# Designing an antibody against a VbhA domain protein

The target is an antitoxin VbhA domain-containing protein from Corynebacterium.

Target sequence: MYTLENAPLNPDTLESLKLIVNSIRFPNEEIPPETIHEFVLLALGEMSQEEVMERFNERMETERQKASAIAE

Starting Fv (heavy chain H: and light chain L:, each numbered sequentially; unprefixed residues are the target's): VH: EVQLVESGGALVQPGRSLRLSCAASGFTYGYFIDHWVRQAPGKGLEWVSGIGPYGSNTGYADSVKGRFTISRDNAKNSLYLQVNSLRAEDTALYYCVKRVLLVRENNSLDYPLQYWGQGTLVTVSS VL: DIVMTQFPLSLPVTPGEPASISCRSSQSLRFSDGVDLLDWYLQKPGQSPQLLIYLASNLFSGVPDRFSGSGSGTDFTLKISRVEAEDVGVYYCMQSLTLHTFGQGTRLEIK

Every structure and binding outcome here is a computational prediction, not a measurement.

## Variant 1

H:Tyr54 lies against Pro32, Phe56 and Met60, H:Asp110 grazes Ile20, and L:Leu37 contacts Asn22. Does H:Tyr54Phe/H:Asp110Phe/L:Leu37Phe leave affinity intact?

No, predicted affinity drops, and the starting design remains the parent sequence. H:Phe54 reaches Glu29 and Ile31, and L:Phe37 keeps Asn22. H:Phe110 covers Leu17 and Ile20, but neighbouring H:Leu109 loses Ile20 and Phe39, so the ring may displace existing packing.

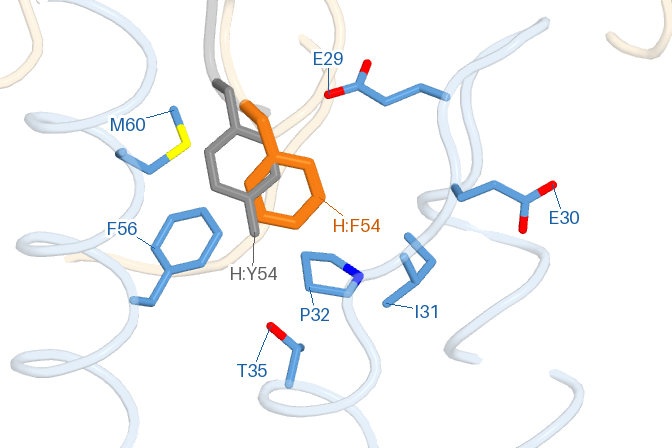
H:Tyr54Phe near Glu29, Pro32 and Phe56, with the old side chain gray, the new one orange and target residues blue. Here and below, any dashes link polar atoms that lie close in one sampled model; the text follows the consensus of the predictions, so the two can differ.

## Variant 2

H:Pro53 rests on Phe56, H:Tyr54 on Pro32 and Met60, and H:Asn57 on Phe26, Asn28 and Glu29. Does H:Pro53Gly/H:Tyr54Phe/H:Asn57Arg raise, lower or preserve binding?

It preserves predicted binding, and the parent sequence stands. H:Phe54 adds Ile24 and Ile31, while H:Gly53 makes little contact and H:Arg57 leaves Glu29. Gains and losses may cancel.

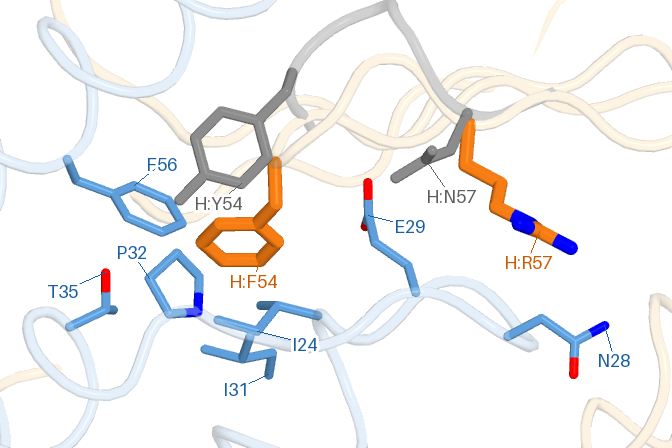
H:Tyr54Phe and H:Asn57Arg near Ile24, Asn28 and Glu29, with the old binder overlaid on the new pose.

## Variant 3

H:Gly50, H:Asn107 and H:Asp110 only brush Phe26, Gln49 and Ile20, respectively. Is H:Gly50Leu/H:Asn107Trp/H:Asp110Arg harmful or helpful to the complex?

Very harmful, by prediction, and it is discarded. No reliable pose emerges. All three side chains grow, so crowding is possible, but there are no contacts to confirm it.

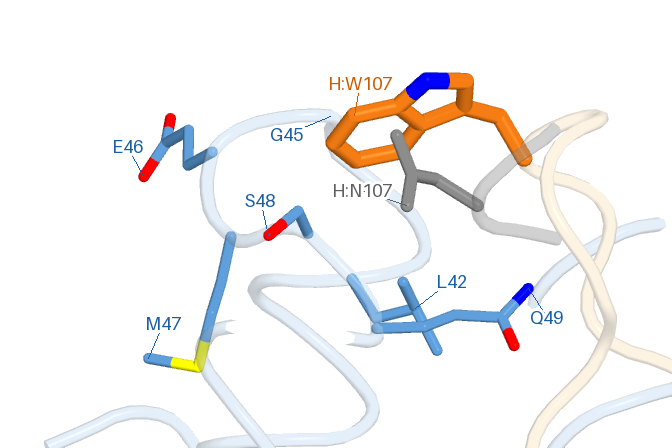
H:Asn107Trp with Leu42, Met47 and Gln49.

## Variant 4

H:Tyr54 contacts Phe56 and Met60, H:Leu101 meets Ile20, Ile24 and Phe39, and H:Tyr111 rests on Ser23. Does affinity survive H:Tyr54Phe/H:Leu101Val/H:Tyr111His?

Predicted affinity actually increases, making this the parent sequence. H:Phe54 settles among Ile24, Ile31, Pro32 and Phe56, greasy surroundings that plausibly suit a ring without a hydroxyl. H:Val101 keeps both isoleucines, and H:His111 grazes Ile20. Since H:Tyr54Phe also appears in variants 1 and 2, its companions probably matter.

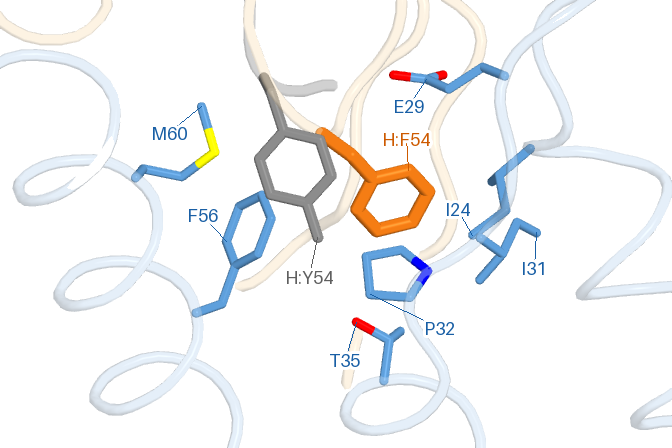
H:Tyr54Phe among Ile24, Ile31, Pro32 and Phe56.

## Variant 5

H:Ile33 covers Ile24 and Phe26, H:Phe54 sits between Ile31 and Phe56, and L:Asp33 hydrogen-bonds to Lys18 and Asn22. Will H:Ile33Asn/H:Phe54Leu/L:Asp33Gly raise, lower or preserve binding?

It lowers predicted binding sharply and is dropped. H:Asn33 hydrogen-bonds to the Ile24 backbone, but H:Leu54 makes only glancing contact and L:Gly33 nothing steady. One new bond seems poor payment for so much lost packing.

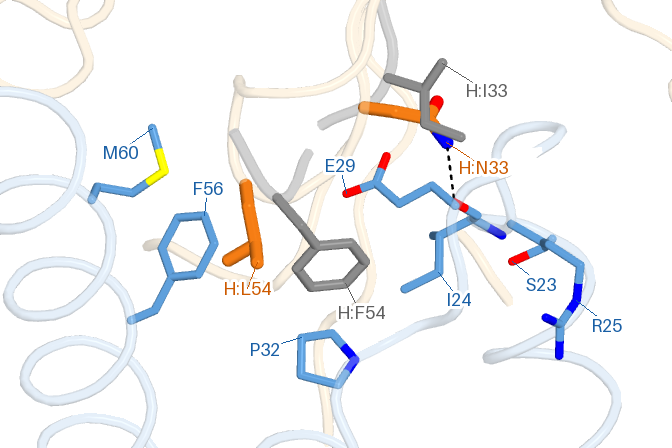
H:Phe54Leu and H:Ile33Asn near Ile24, Pro32 and Phe56.

## Variant 6

H:Tyr29 touches Met53, H:Pro112 touches Ser23, and L:Phe31 lies against Arg25. Does H:Tyr29Asn/H:Pro112Val/L:Phe31Ile help or harm the complex?

It harms the modelled complex and is set aside. Both heavy-chain positions keep their partners, but L:Ile31 loses Arg25. An aromatic face pairs well with arginine, which may explain part of the cost.

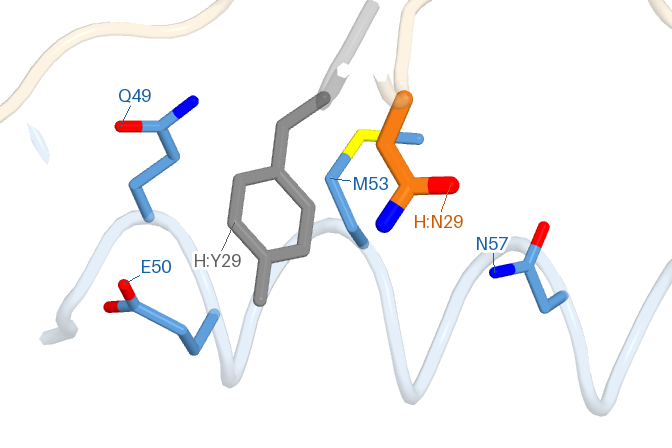
H:Tyr29Asn near Gln49 and Met53.

## Variant 7

H:Gly55 skims Glu29, H:Ser56 has no steady partner, and H:Pro112 rests on Ser23. Is affinity intact after H:Gly55Glu/H:Ser56Gly/H:Pro112Leu?

Predicted affinity rises, and this becomes the parent sequence. H:Glu55 reaches the oppositely charged Arg64, while H:Gly56 stays free. H:Leu112 loosens on Ser23, but H:His111 now hydrogen-bonds to it and contacts Leu19 and Ile20. Either loop could supply the gain.

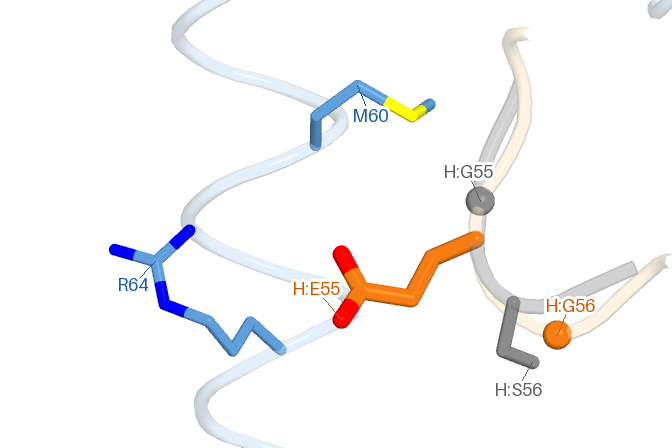
H:Gly55Glu and H:Ser56Gly near Met60 and Arg64.

## Variant 8

H:Ile33 contacts Ile24, L:Tyr54 brushes Ser23, and L:Leu55 covers Leu19 and Asn22. Is binding raised, lowered or preserved by H:Ile33Phe/L:Tyr54Phe/L:Leu55Val?

Predicted binding falls steeply, so the parent sequence stays. H:Phe33 adds Phe26, and both light-chain residues meet Leu19 and Ser23. Yet L:Val55 loses Asn22, and H:Phe54 and H:Asn57 lose packing against Glu29. The larger ring may push that target loop aside.

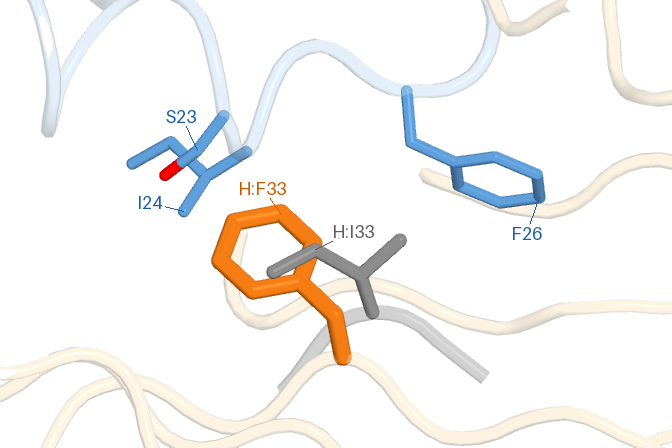
H:Ile33Phe beside Ile24 and Phe26.

## Variant 9

H:Tyr31 spans Ile24, Phe39, Met53 and Phe56, H:Val103 meets Phe39 and Leu42, and H:His111 hydrogen-bonds to Ser23. Is H:Tyr31Asn/H:Val103Leu/H:His111Phe harmful or helpful?

Strongly harmful in the model, and it is rejected. H:Leu103 adds Met53, but H:Asn31 hardly reaches the target and H:Phe111 has no steady contact. H:Phe32 picks up Ile24 and Met53, apparently without making up for the tyrosine.

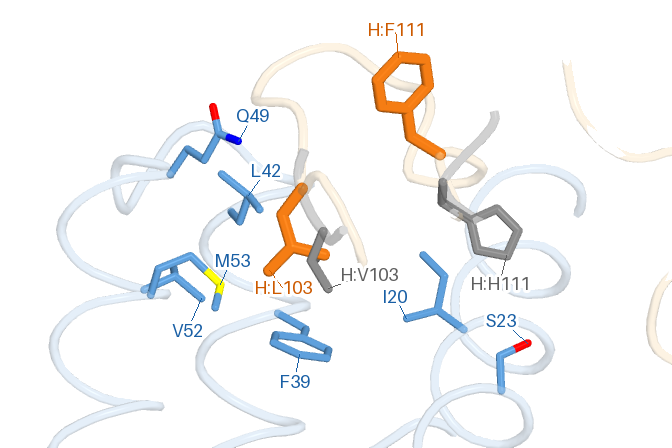
H:Val103Leu and H:His111Phe near Ser23, Phe39 and Leu42.

## Variant 10

H:Pro53 grazes Ile24 and Phe56, H:Arg104 grazes Leu42 and Gln49, and H:Asn107 contacts Ile20. Does H:Pro53Leu/H:Arg104Lys/H:Asn107Asp leave affinity intact?

Predicted affinity improves, giving a new parent sequence. H:Leu53 packs against Ile24 and Phe56 and makes a backbone hydrogen bond to Glu29, while H:Phe54 shifts toward Glu63 and Arg64. H:Lys104 meets Gln49, H:Asp107 lets go, and H:Arg99 bonds to the Ser23 backbone. Leucine plausibly fills hydrophobic space better than proline, though its contribution is not isolated.

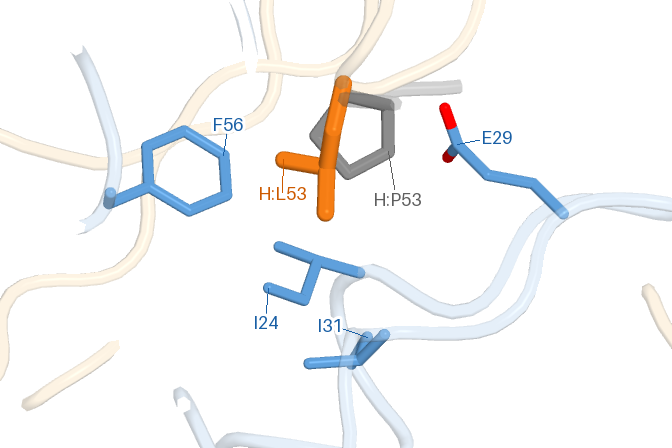
H:Pro53Leu among Ile24, Glu29 and Phe56.

## Variant 11

H:Val101 sits on Ile20 and Ile24, while L:Tyr54 skims Ser23 and L:Thr98 skims Pro27. Does H:Val101Ile/L:Tyr54Ile/L:Thr98Ile raise, lower or preserve binding?

It greatly lowers predicted binding and is not kept. H:Ile101 adds Phe39, both light-chain contacts remain faint, and L:Leu37 loses Asn22. These small changes do not explain so large a fall.

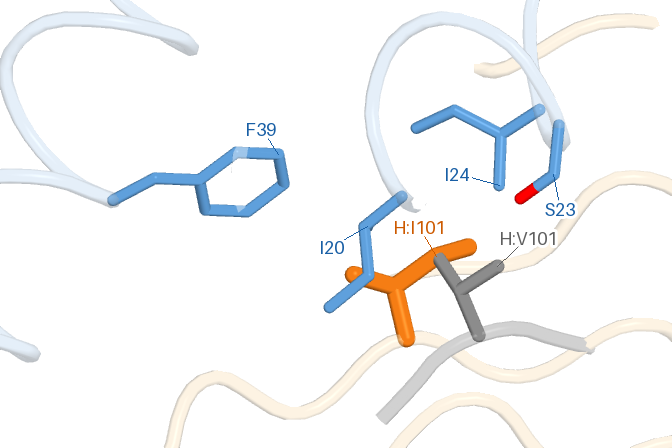
H:Val101Ile near Ile20, Ile24 and Phe39.

## Variant 12

H:Leu53 contacts Ile24 and Phe56, H:Glu55 forms a salt bridge with Arg64, and H:Leu102 brushes Ile20. Would H:Leu53Asn/H:Glu55Gln/H:Leu102Ser harm or help?

It does severe harm in the prediction and is abandoned. H:Asn53 loses Ile24, H:Ser102 has no steady partner, and H:Gln55 turns to Glu29 and Glu30. H:Phe54 also leaves Met60, Glu63 and Arg64, suggesting that the charge pair helps hold this loop against the helix.

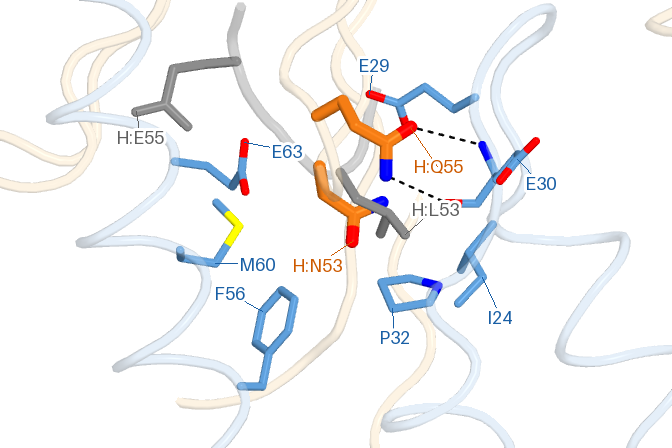
H:Leu53Asn and H:Glu55Gln near Ile24, Glu29 and Phe56.

## Variant 13

H:Ile33 touches Ile24, H:Val103 touches Phe39, and L:Leu55 covers Leu19 and Asn22. Does affinity hold with H:Ile33Arg/H:Val103Pro/L:Leu55Lys?

No, predicted affinity collapses, and the parent sequence is retained. The pose is too uncertain to read. Two charges at hydrophobic contacts could be costly, as could a proline constraining the loop.

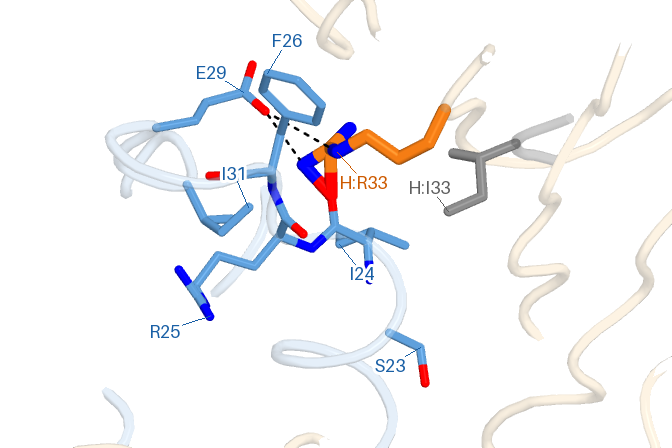
H:Ile33Arg with Ile24, Arg25 and Phe26.

## Variant 14

H:Val103 contacts Phe39, L:Asn58 contacts Leu19, and L:Thr98 grazes Pro27. Will binding rise, fall or hold with H:Val103Met/L:Asn58Asp/L:Thr98Asp?

Computed binding falls a long way, and nothing carries forward. H:Met103 adds Ile20 and Leu42, and the aspartates keep the old contacts. The contacts offer no clear cause, though charges beside nonpolar Leu19 and Pro27 may be unfavorable.

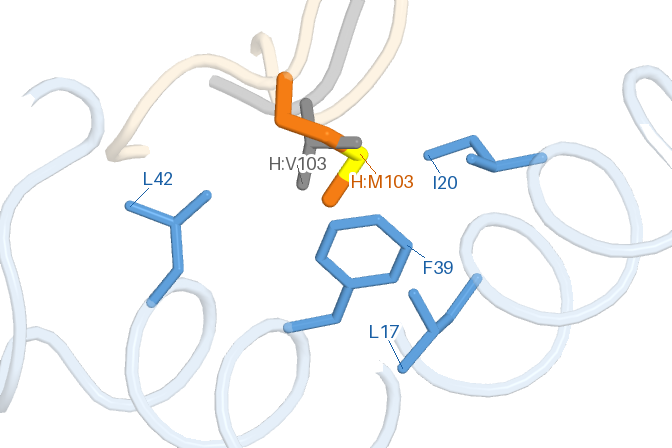
H:Val103Met among Ile20, Phe39 and Leu42.

## Variant 15

H:Gly30 skims Met53, H:Tyr31 covers Phe39, Met53 and Phe56, and H:Leu53 meets Ile24 and Phe56. Is H:Gly30Asn/H:Tyr31Ser/H:Leu53Gly harmful or helpful?

Harmful, the model says, so the parent sequence stays. H:Asn30 gains Asn57 and Met60, but H:Ser31 and H:Gly53 scarcely reach the target. H:Phe32 moves onto Ile24, Met53 and Phe56, probably replacing only part of the lost hydrophobic bulk.

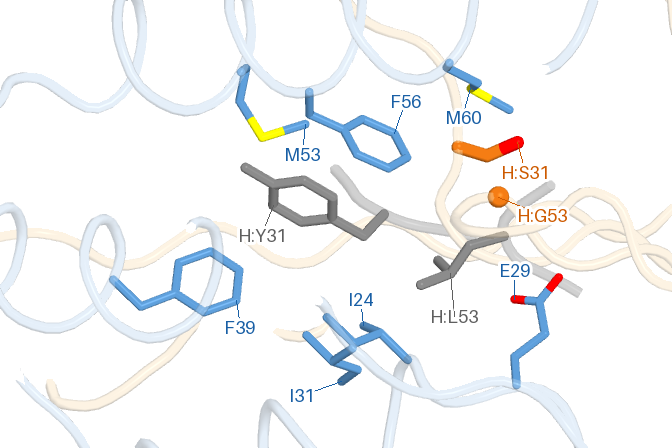
H:Leu53Gly and H:Tyr31Ser near Ile24, Phe39 and Phe56.

## Variant 16

H:Asn57 hydrogen-bonds to Glu29, L:Phe31 lies against Arg25, and L:Asn58 touches Leu19. Does H:Asn57Gln/L:Phe31Ile/L:Asn58His leave affinity intact?

No, predicted affinity drops markedly, and the variant is dropped. L:His58 keeps Leu19, but L:Ile31 only grazes Arg25. H:Gln57 contacts Phe26 and Glu29 without the hydrogen bond, and H:Leu53 and H:Phe54 lose their backbone bonds to Glu29. That network may be an important anchor.

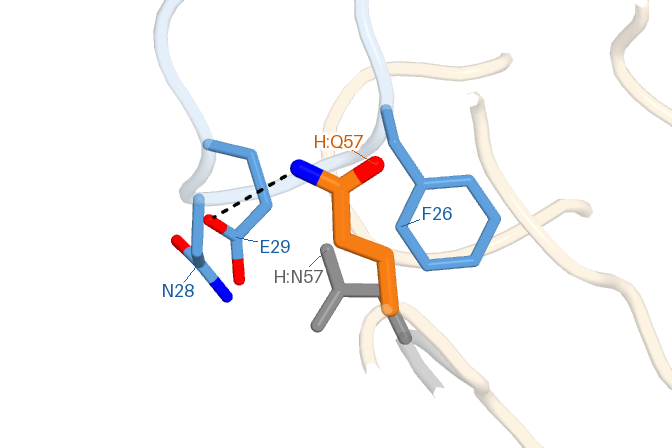
H:Asn57Gln beside Phe26, Asn28 and Glu29.

## Variant 17

H:Tyr31 covers Phe39, Met53 and Phe56, H:Arg99 bonds to the Ser23 backbone, and H:Val101 meets Ile20 and Ile24. Does H:Tyr31Asn/H:Arg99Met/H:Val101Leu raise, lower or preserve binding?

It lowers predicted binding substantially and is not adopted. H:Asn31 makes little contact, H:Met99 touches Ser23 without a hydrogen bond, and H:Leu101 swaps both isoleucines for Met53. As in variants 9 and 15, H:Phe32 moves in, hinting that the interface rearranges without the tyrosine.

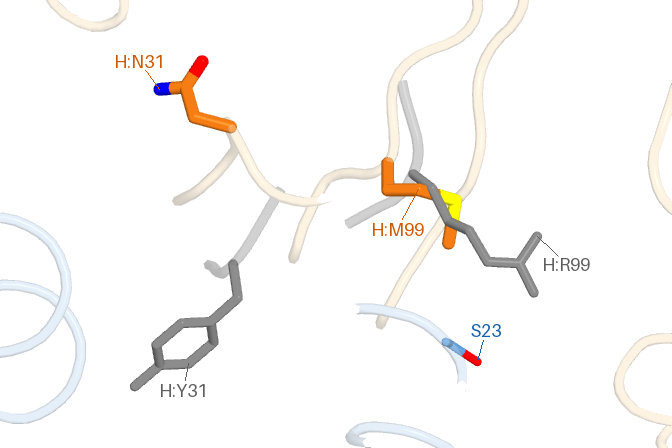
H:Tyr31Asn and H:Arg99Met with Ser23, the old binder overlaid on the new pose.

## What this target wants

The best design is variant 10, which also carries the mutations of variants 4 and 7. It is predicted to bind far better than the start, with a confidently modelled interface.

Final sequence: VH: EVQLVESGGALVQPGRSLRLSCAASGFTYGYFIDHWVRQAPGKGLEWVSGIGLFEGNTGYADSVKGRFTISRDNAKNSLYLQVNSLRAEDTALYYCVKRVVLVKENDSLDHLLQYWGQGTLVTVSS VL: DIVMTQFPLSLPVTPGEPASISCRSSQSLRFSDGVDLLDWYLQKPGQSPQLLIYLASNLFSGVPDRFSGSGSGTDFTLKISRVEAEDVGVYYCMQSLTLHTFGQGTRLEIK

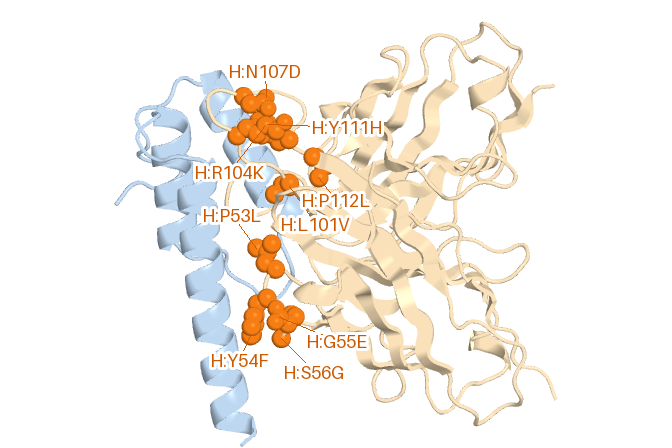
The final complex, with the target pale blue, the binder pale orange and side chains that differ from the start as orange spheres.

Because mutations always come in threes, preferences at single positions are inferences. The predictions favor hydrophobic cover for Ile20, Ile24, Phe39, Met53 and Phe56: an aromatic ring at H:Tyr31, and aliphatic side chains at H:Ile33, H:Leu53, H:Val101 and H:Val103. Beside these, H:Phe54 rests against Met60, Glu63 and Arg64.

Around that core, they favor an acid at H:Glu55 for Arg64, a short amide at H:Asn57 for Glu29, and a hydrogen-bond donor at H:Arg99 for the Ser23 backbone. In the light chain, they favor aromatic L:Phe31 and acidic L:Asp33 at Arg25, with hydrophobic L:Leu55 over Leu19 and Asn22.

They disfavor small polar replacements for H:Tyr31, new charges at hydrophobic contacts, and losing the bonds to Glu29. Extra bulk is no sure gain either: variants that enlarge H:Ile33, H:Val101 or H:Val103 all fare worse in prediction, even when they add contacts.